# A nanobody against the helical face of a UrcA family protein

The surface covered by this nanobody lay along the helices of a UrcA family protein from Asticcacaulis, where nonpolar side chains sat among charged ones. All structures and binding effects described here are computational estimates that experiments would have to confirm.

Target sequence: MSRRLALSALLAFLTPMSAHADTAFNDAVLRYEINMKNVEVQVTGAATQAQLGQDAAACAALKEAIKSYDYALGSLDMAEKAPANPADKPRPTKEQFETARQDIRDKKAMFAPIVEESCNRAKVK

Starting nanobody: QVQLQESGGGLVQAGGSLRLSCVASGRISDDYIHVWFRQAPGKERKFVAAIIASGTYYAESVKGRFTISRDNAKNTVHLQMNSLKPEDTAVYYCHSFDIARFTDYWGKGTQVTVSS

Structure prediction before any mutation:
């Protein structure tokens, strides 16, 4: 009972942060942010698991990070295509969208061989 | 905070060699990922090579011609580029990534121009 009340209070606190409106643009930006944060959680978690010799867990975390990058790219596309709405947060420029995409592509290219190595280690023994 | 400075770029004939260096101004550790990227005019920046504690990795287009290495005593990462082709002409960027803090550091880039 008390945990349900605490959760309700937390959700009420979080509601003002997104109270403007659930526009198509604002929703897409939120999805982008959630996926980018999940990448950070999964990559740092994978590093910890690799240090502990837990190659299967490191492999799984890195694969999840790559998937979250792909979801973030999709969210950027949705945000850029979303119809203009007065309740939208400030919209990035075309160049800012491309910079965000390039950052994701750079990171995926950097992580790709590391994911392959980590997952190959998980298969061997 | 880490600052990265590339050097060793320049003009070279096709078939020649260049050695790029990237010196870090702060401590870098074994759990950083060190990467070379390159960007030709009007094109997307592309991965070239990476080095981590456990190994080295290369884009297919440079395998067998380029070698990434690090010198921990000098806080430096190198890219040895052999058998250079005009297609290798680009600005080369040094990048270091602190995995534990999820933090990027970028150099300003060095120009490599390979003439026919």
């Amino acid at each position: 009972m008390s945990r349900r009340l605490a959760l309700s209070a937390l959700l009420a606190f979080l509601t003002p942060m997104s109270a403007h409106a659930d526009t198509a643009f604002n929703d897409a930006v939120l999805r982008y942010e959630i996926n980018m944060k999940n990448v950070e959680v999964q990559v740092t978690g994978a590093a910890t698991q690799a240090q502990l010799g837990q190659d299967a867990a490191a492999c799984a975390a890195l694969k999840e990070a790559i998937k979250s990058y792909d979801y973030a790219l999709g969210s950027l596309d949705m945000a850029e295509k979303a119809p203009a709405n007065p309740a939208d947060k400030p919209r990035p420029t075309k160049e800012q969208f491309e910079t965000a995409r390039q950052d994701i592509r750079d990171k995926k290219a950097m992580f790709a061989p590391i994911v392959e190595e980590s997952c190959n280690r998980a298969k061997v023994k | 905070q880490v600052q990265l400075q590339e050097s060793g770029g320049g003009l070279v004939q096709a078939g020649g060699s260049l050695r790029l260096s990237c010196v870090a101004s702060g401590r870098i550790s074994d759990d950083y990922i060190h990467v070379w990227f390159r960007q030709a005019p009007g094109k997307e920046r592309k991965f070239v090579a990476a080095i981590i504690a456990s190994g080295t990795y290369y884009a297919e287009s440079v395998k067998g011609r380029f070698t990434i290495s690090r010198d921990n005593a000098k806080n430096t990462v190198h890219l040895q580029m052999n058998s250079l082709k005009p297609e290798d002409t680009a600005v080369y960027y040094c990048h270091s990534f602190d995995i534990a803090r999820f933090t990027d550091y970028w150099g300003k880039g060095t120009q490599v121009t390979v003439s026919s």

Numbering runs sequentially along each chain, without an antibody scheme. At the outset, the binder's I33, V35, F47, H95 and F97 gathered around target M110, and its F102 rested on target V39, E40 and V43. Salt bridges joined binder E44, R45 and D104 to target R105, D106 and K107, respectively.

## CDR3 and the surface around target K107

The first trial, D104→H in CDR3, was predicted to bind far more weakly than the starting design. The aspartate had paired with target K107, despite lying near the target's acidic D103. Histidine still touched the lysine but made no salt bridge, suggesting that the charge pair was worth more than any relief from repulsion.

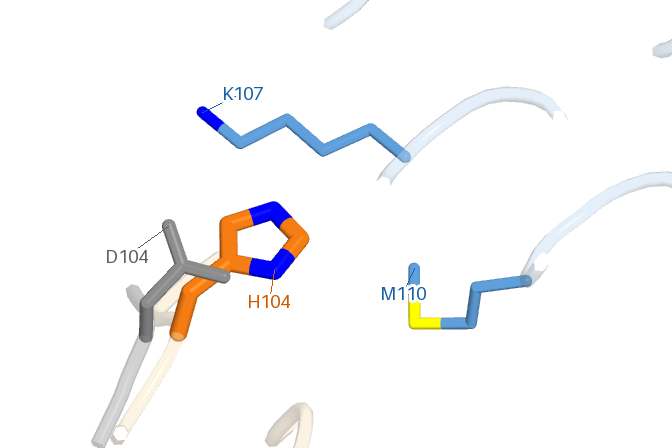
D104→H beside target K107 and M110, with the old side chain gray, the new one orange and target residues blue. In every panel, a dashed line is a polar contact in that particular model; the description keeps to bonds found in a majority of the models.

F97→Y + F102→I also underperformed badly in silico. Tyrosine kept the ring's contacts with target K107, M110 and F111, whereas isoleucine held target E40 but let go of V39 and V43. Binder F47 also slipped off target M110. Lost nonpolar packing was a plausible cause, though the added hydroxyl could have contributed.

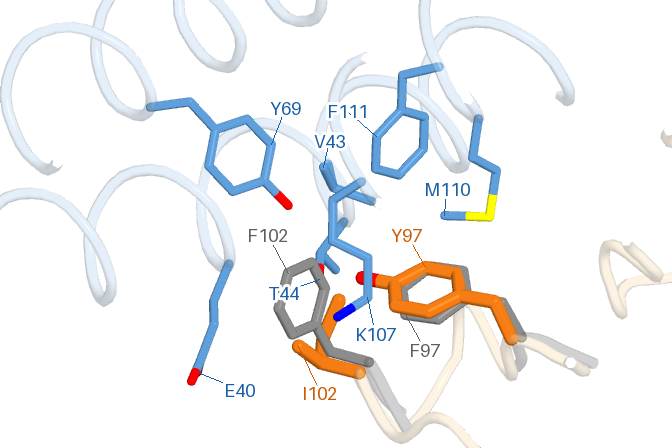
F97→Y + F102→I among target E40, V43, K107, M110 and F111.

H95→K + I99→Y was predicted to destabilize the complex. Lysine stayed against target M110, as histidine had, but brought a positive charge near target K107. Tyrosine settled onto target A47, which isoleucine had only grazed. Repulsion may have outweighed that added packing, but neither mutation was tested alone.

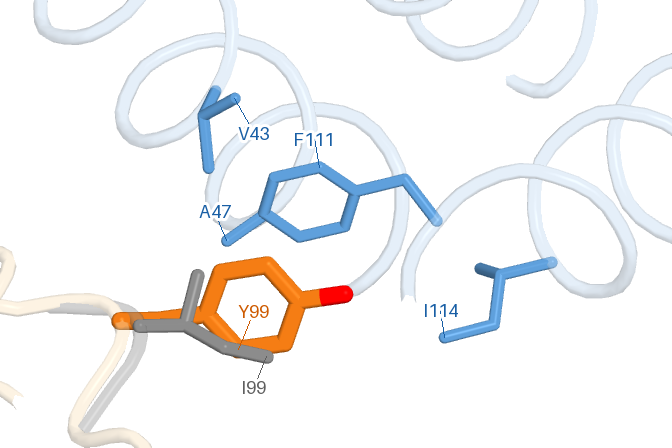
I99→Y with target V43, A47, F111 and I114.

## CDR2 and the edge of the interface

A53→R, in CDR2, outperformed the starting nanobody in silico and became the best design so far. Neither alanine nor arginine made a lasting contact with the target, so the contacts left this gain unexplained.

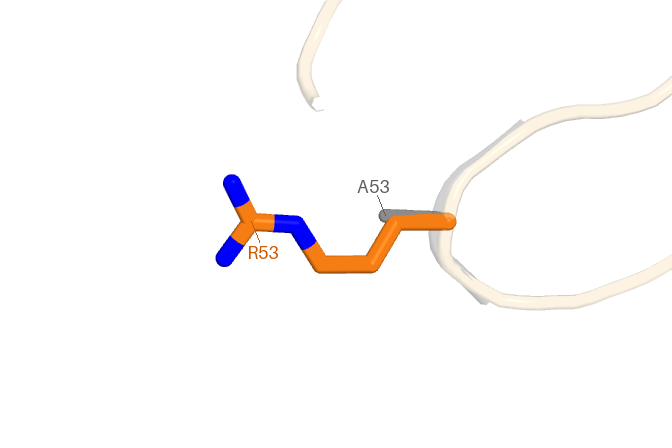
A53→R, with no target residue near enough to draw.

Added to that design, G55→R + I99→L was predicted to bind more tightly, and both mutations were carried forward with R53. Where glycine had offered no contact, arginine formed a salt bridge with target E117, albeit near the positive target R121. Leucine, like isoleucine, merely brushed target V43 and T44. Elsewhere, binder F47 reached target P113, and binder R45 lost a backbone hydrogen bond to target Q102. The new charge pair was a plausible source of the gain, but the trial did not isolate it.

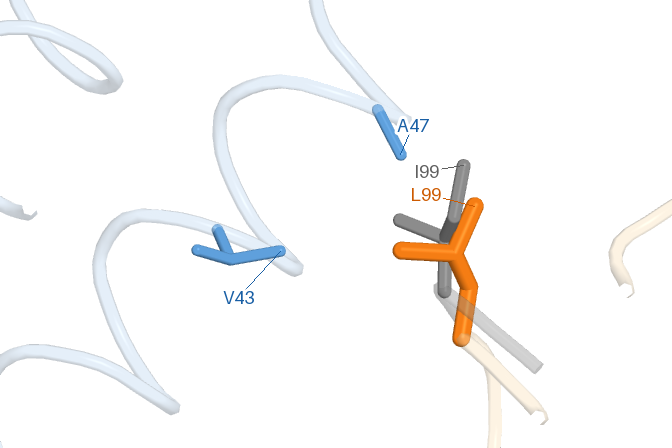
I99→L near target V43 and A47.

## The nonpolar center and its flanking loops

V35→M + F102→K was predicted to bind far more weakly than the best design so far. Valine had lain against target M110, and phenylalanine against target V39, E40 and V43. The variant could not be placed reliably on the target, so crowding by methionine and a misplaced charge on lysine remained conjectures.

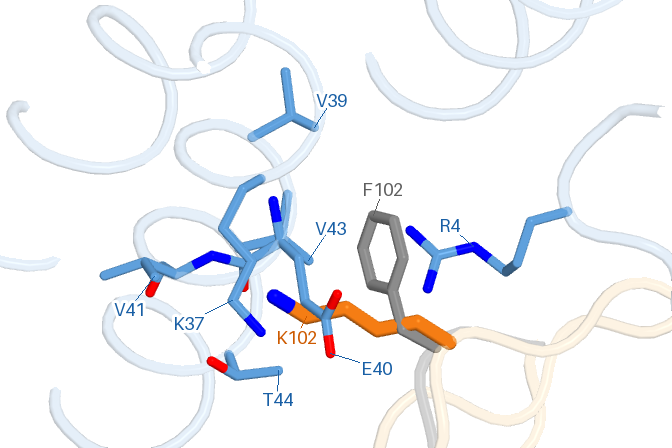
F102→K, overlaid on the earlier design's pose, near target V39, E40, V43 and T44.

I52→L left predicted binding essentially unchanged and was not kept. This CDR2 position had touched target I114 in the starting complex, but by now neither isomer engaged the target consistently.

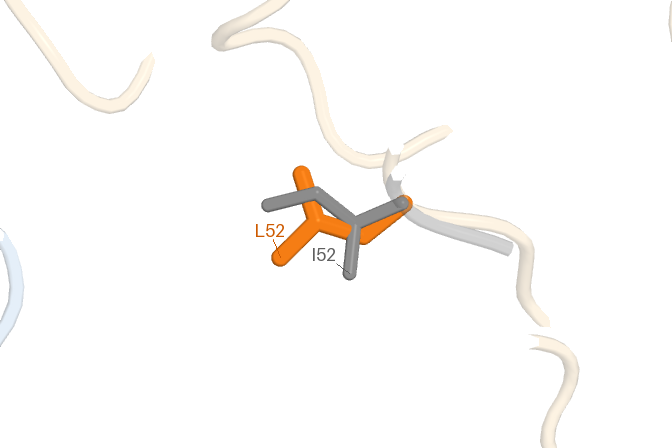
I52→L, with no target residue within drawing range.

D31→N, in CDR1, likewise made no appreciable difference in silico and was dropped. Aspartate had no stable partner and asparagine only skimmed target Q51, so the charge here seemed to matter little.

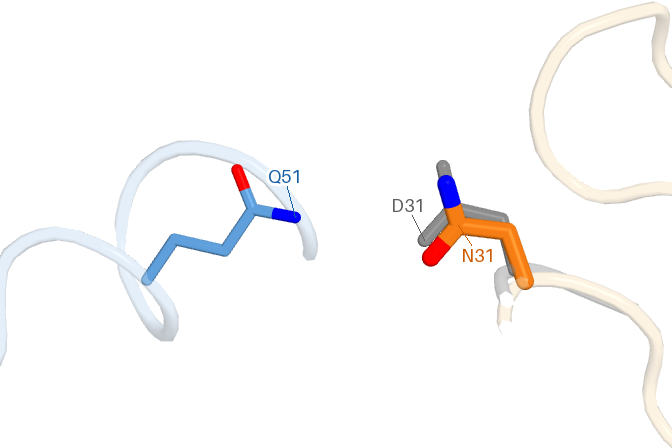
D31→N beside target Q51.

I33→L, in the same loop, was predicted to destabilize the complex severely. Leucine met target M110 and I114 just as isoleucine had. Around it, binder F47 lost target P113 and binder Y57 lost target I114, while binder F102 gained target F111. Moving the side chain's branch point may have disturbed its neighbors, although these shifts hardly explained so large an effect.

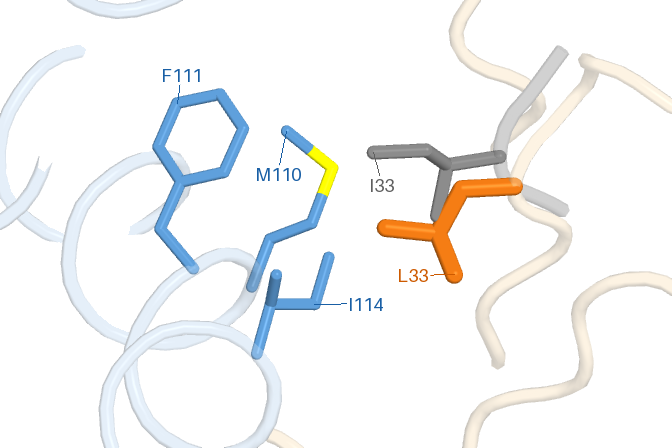
I33→L against target M110, F111 and I114.

## CDR3 along the helix bearing target V43

With F102→E, the nanobody underperformed by a wide margin in silico, and no dependable binding geometry emerged. The mutation removed the ring that had covered target V39 and V43 and put an acid where it could meet target E40. Both lost packing and repulsion were reasonable explanations.

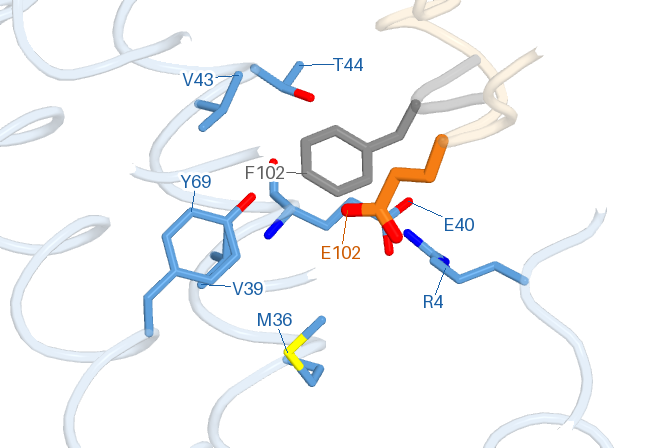
F102→E with target V39, E40, V43, T44 and Y69.

L99→W was predicted to stabilize the complex and joined R53 and R55 in the best design so far. Leucine had scarcely reached the target, but the broad indole lay across target V43, A46, A47, A50, L62 and F111. Small alanine side chains leave room on a helix surface, and tryptophan probably filled that shallow nonpolar space. Binder F97 also gained target V43, and binder R45 recovered its hydrogen bond to target Q102, though some packing on target P113 and K107 was lost.

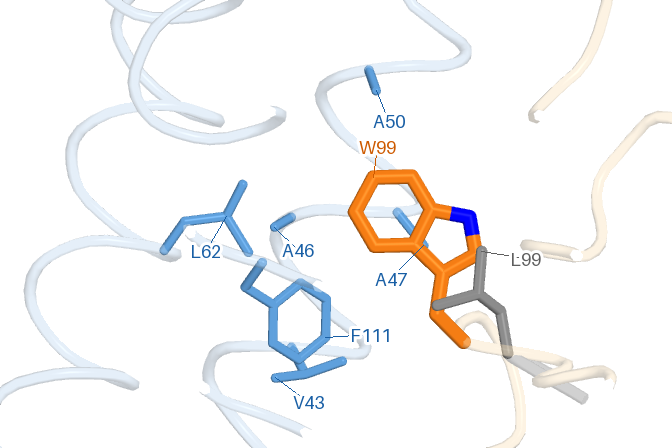
L99→W among target V43, A46, A47, A50, L62 and F111.

Much weaker binding was predicted for W99→L + F102→N. Leucine gave up the tryptophan's broad footprint, and asparagine retained only target E40 from the phenylalanine's patch. Binder I33 and R45 also lost target I114 and Q102, respectively. The preceding trial had shown a cost for leucine, and the small polar asparagine probably added to it.

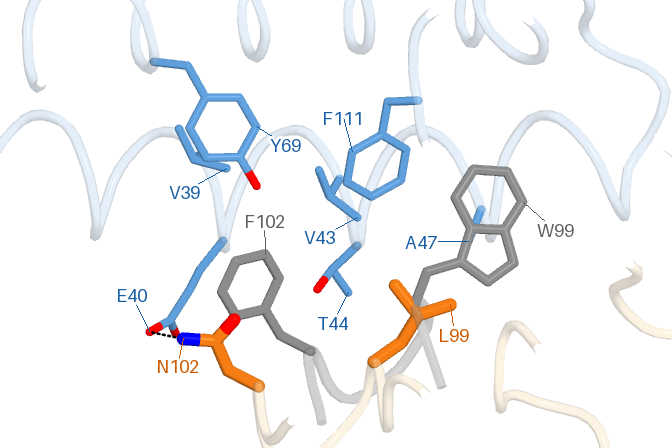
W99→L + F102→N with target V39, E40, V43, A47 and F111.

F97→H strongly underperformed the best design so far in silico. Histidine remained against target K107 and M110 but no longer reached V43 or F111. The smaller, more polar ring apparently could not span the nonpolar surface between the helices.

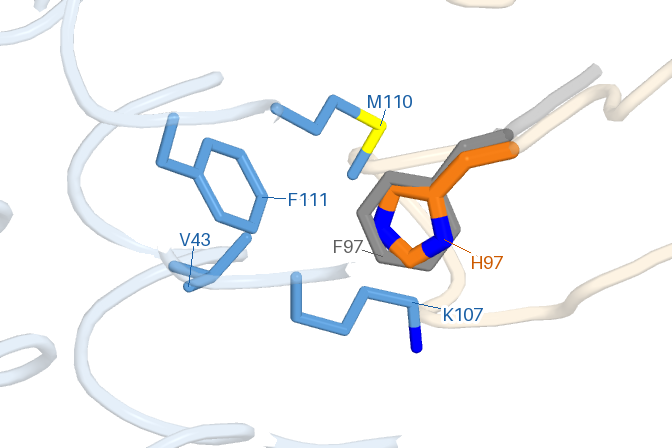
F97→H among target V43, K107, M110 and F111.

W99→M was predicted to bind about equally well, and tryptophan stayed. Methionine held target V43 and A47 while giving up A46, A50, L62 and F111. This suggested that firm contact with target V43 and A47, which leucine had lacked, mattered more than the indole's full reach.

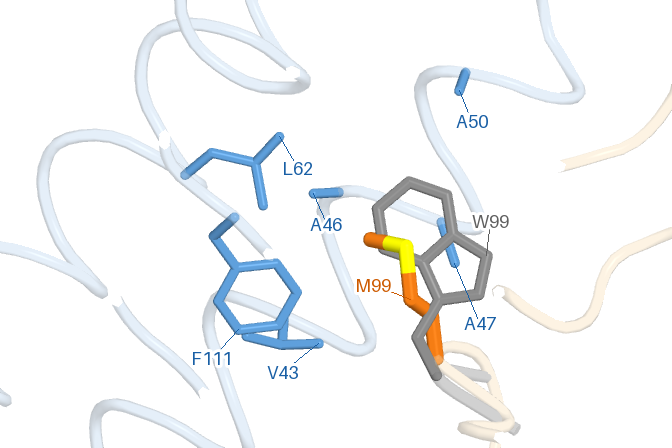
W99→M with target V43, A46, A47, A50, L62 and F111.

## The base of CDR3

D104→K was predicted to weaken binding. The salt bridge to target K107 gave way to a close approach of like charges, although the new lysine paired with target D103 and binder H95 gained a hydrogen bond to target K107. These replacements seemed to compensate only in part.

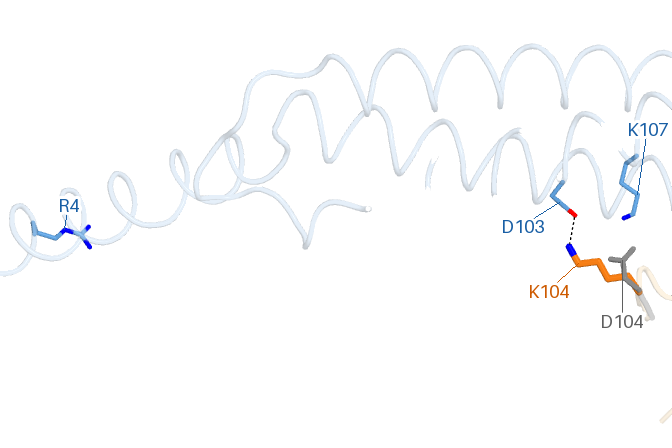
D104→K near target R4, D103 and K107.

For D104→L, the predicted destabilization was large, and the variant's position on the target was uncertain. Leucine can pair with neither target K107 nor D103. Together with the histidine and lysine results, this pointed to the value of a salt bridge here, preferably the original one.

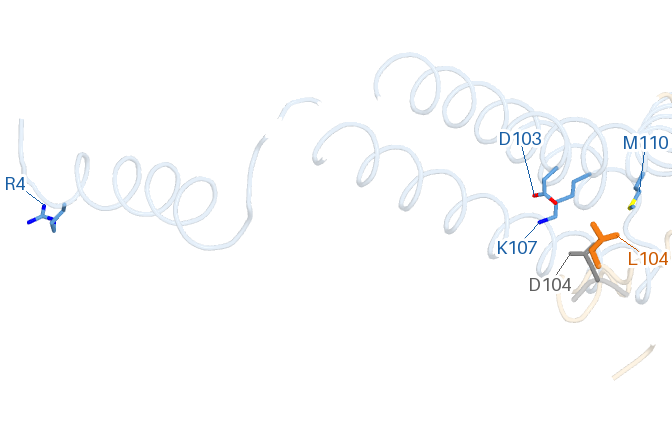
D104→L with target R4, D103, K107 and M110.

## The tip of CDR3

A100→Y came out level with the best design so far in silico and was not retained. Alanine had lightly touched target T44 and A47, whereas tyrosine leaned on target A47 and Q51 and hydrogen-bonded to the latter. That bond may simply have replaced equally good ones to water.

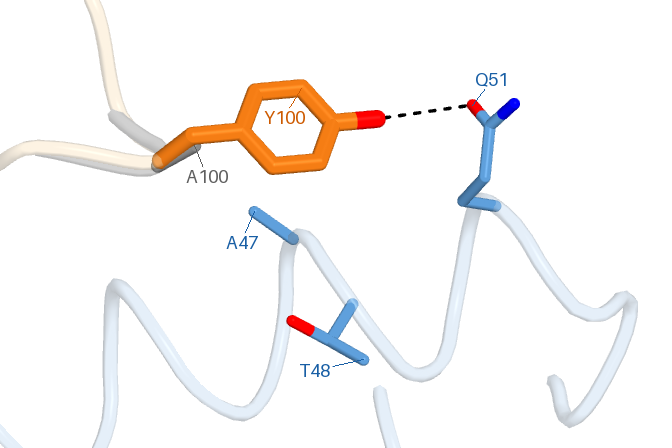
A100→Y beside target A47, T48 and Q51.

W99→I + F102→N was predicted to bind far more weakly. Isoleucine only grazed the helix that tryptophan had covered, asparagine again kept just target E40, and binder F97 lost target V43. The loop had loosened all around that valine, a likely cause that could not be assigned to either mutation alone.

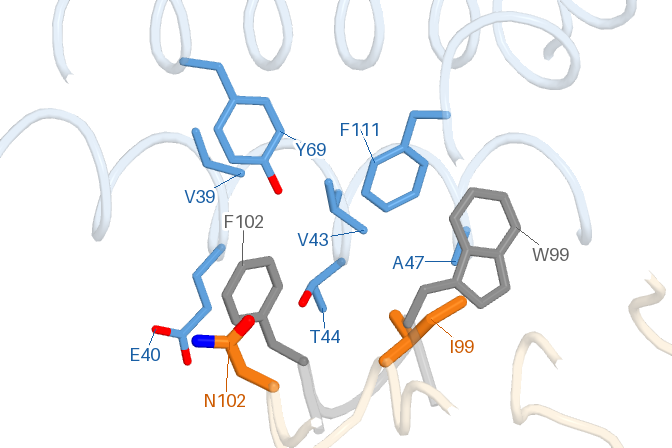
W99→I + F102→N with target V39, E40, V43, T44 and A47.

## The whole interface

The best design overall carried A53→R + G55→R + I99→W, the last by way of leucine. It was predicted to bind far more tightly than the starting nanobody, and its interface was modelled with confidence.

Final nanobody: QVQLQESGGGLVQAGGSLRLSCVASGRISDDYIHVWFRQAPGKERKFVAAIIRSRTYYAESVKGRFTISRDNAKNTVHLQMNSLKPEDTAVYYCHSFDWARFTDYWGKGTQVTVSS

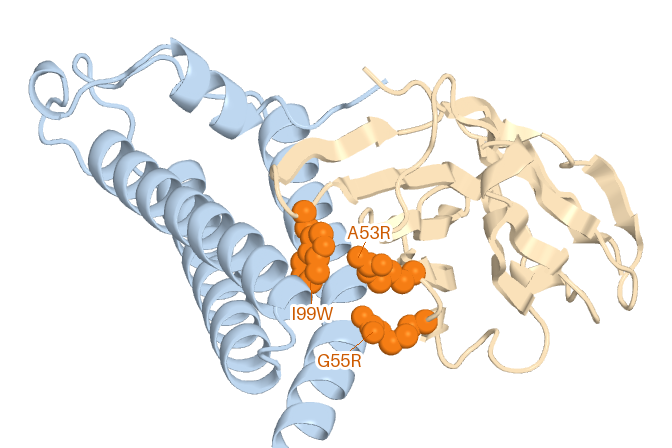
The final complex, with the target pale blue, the binder pale orange and side chains that differ from the start as orange spheres.

The predictions favored a binder that laid large nonpolar CDR3 side chains around target V43: phenylalanine at 97 and 102, and tryptophan or methionine at 99. Against target M110 and I114, they preferred isoleucine at binder position 33 even to its isomer leucine. Beside this core, they favored aspartate at 104, paired with target K107. Arginine at 53 helped for no visible reason, and arginine at 55, facing target E117, belonged to a favorable pair of mutations.

The changes to avoid, by the same predictions, were smaller or more polar residues at binder positions 97 and 102, loss of the acid at 104, and possibly a lysine at 95 near target K107. Binder positions 31, 52 and 100 tolerated the substitutions tried but gained nothing from them.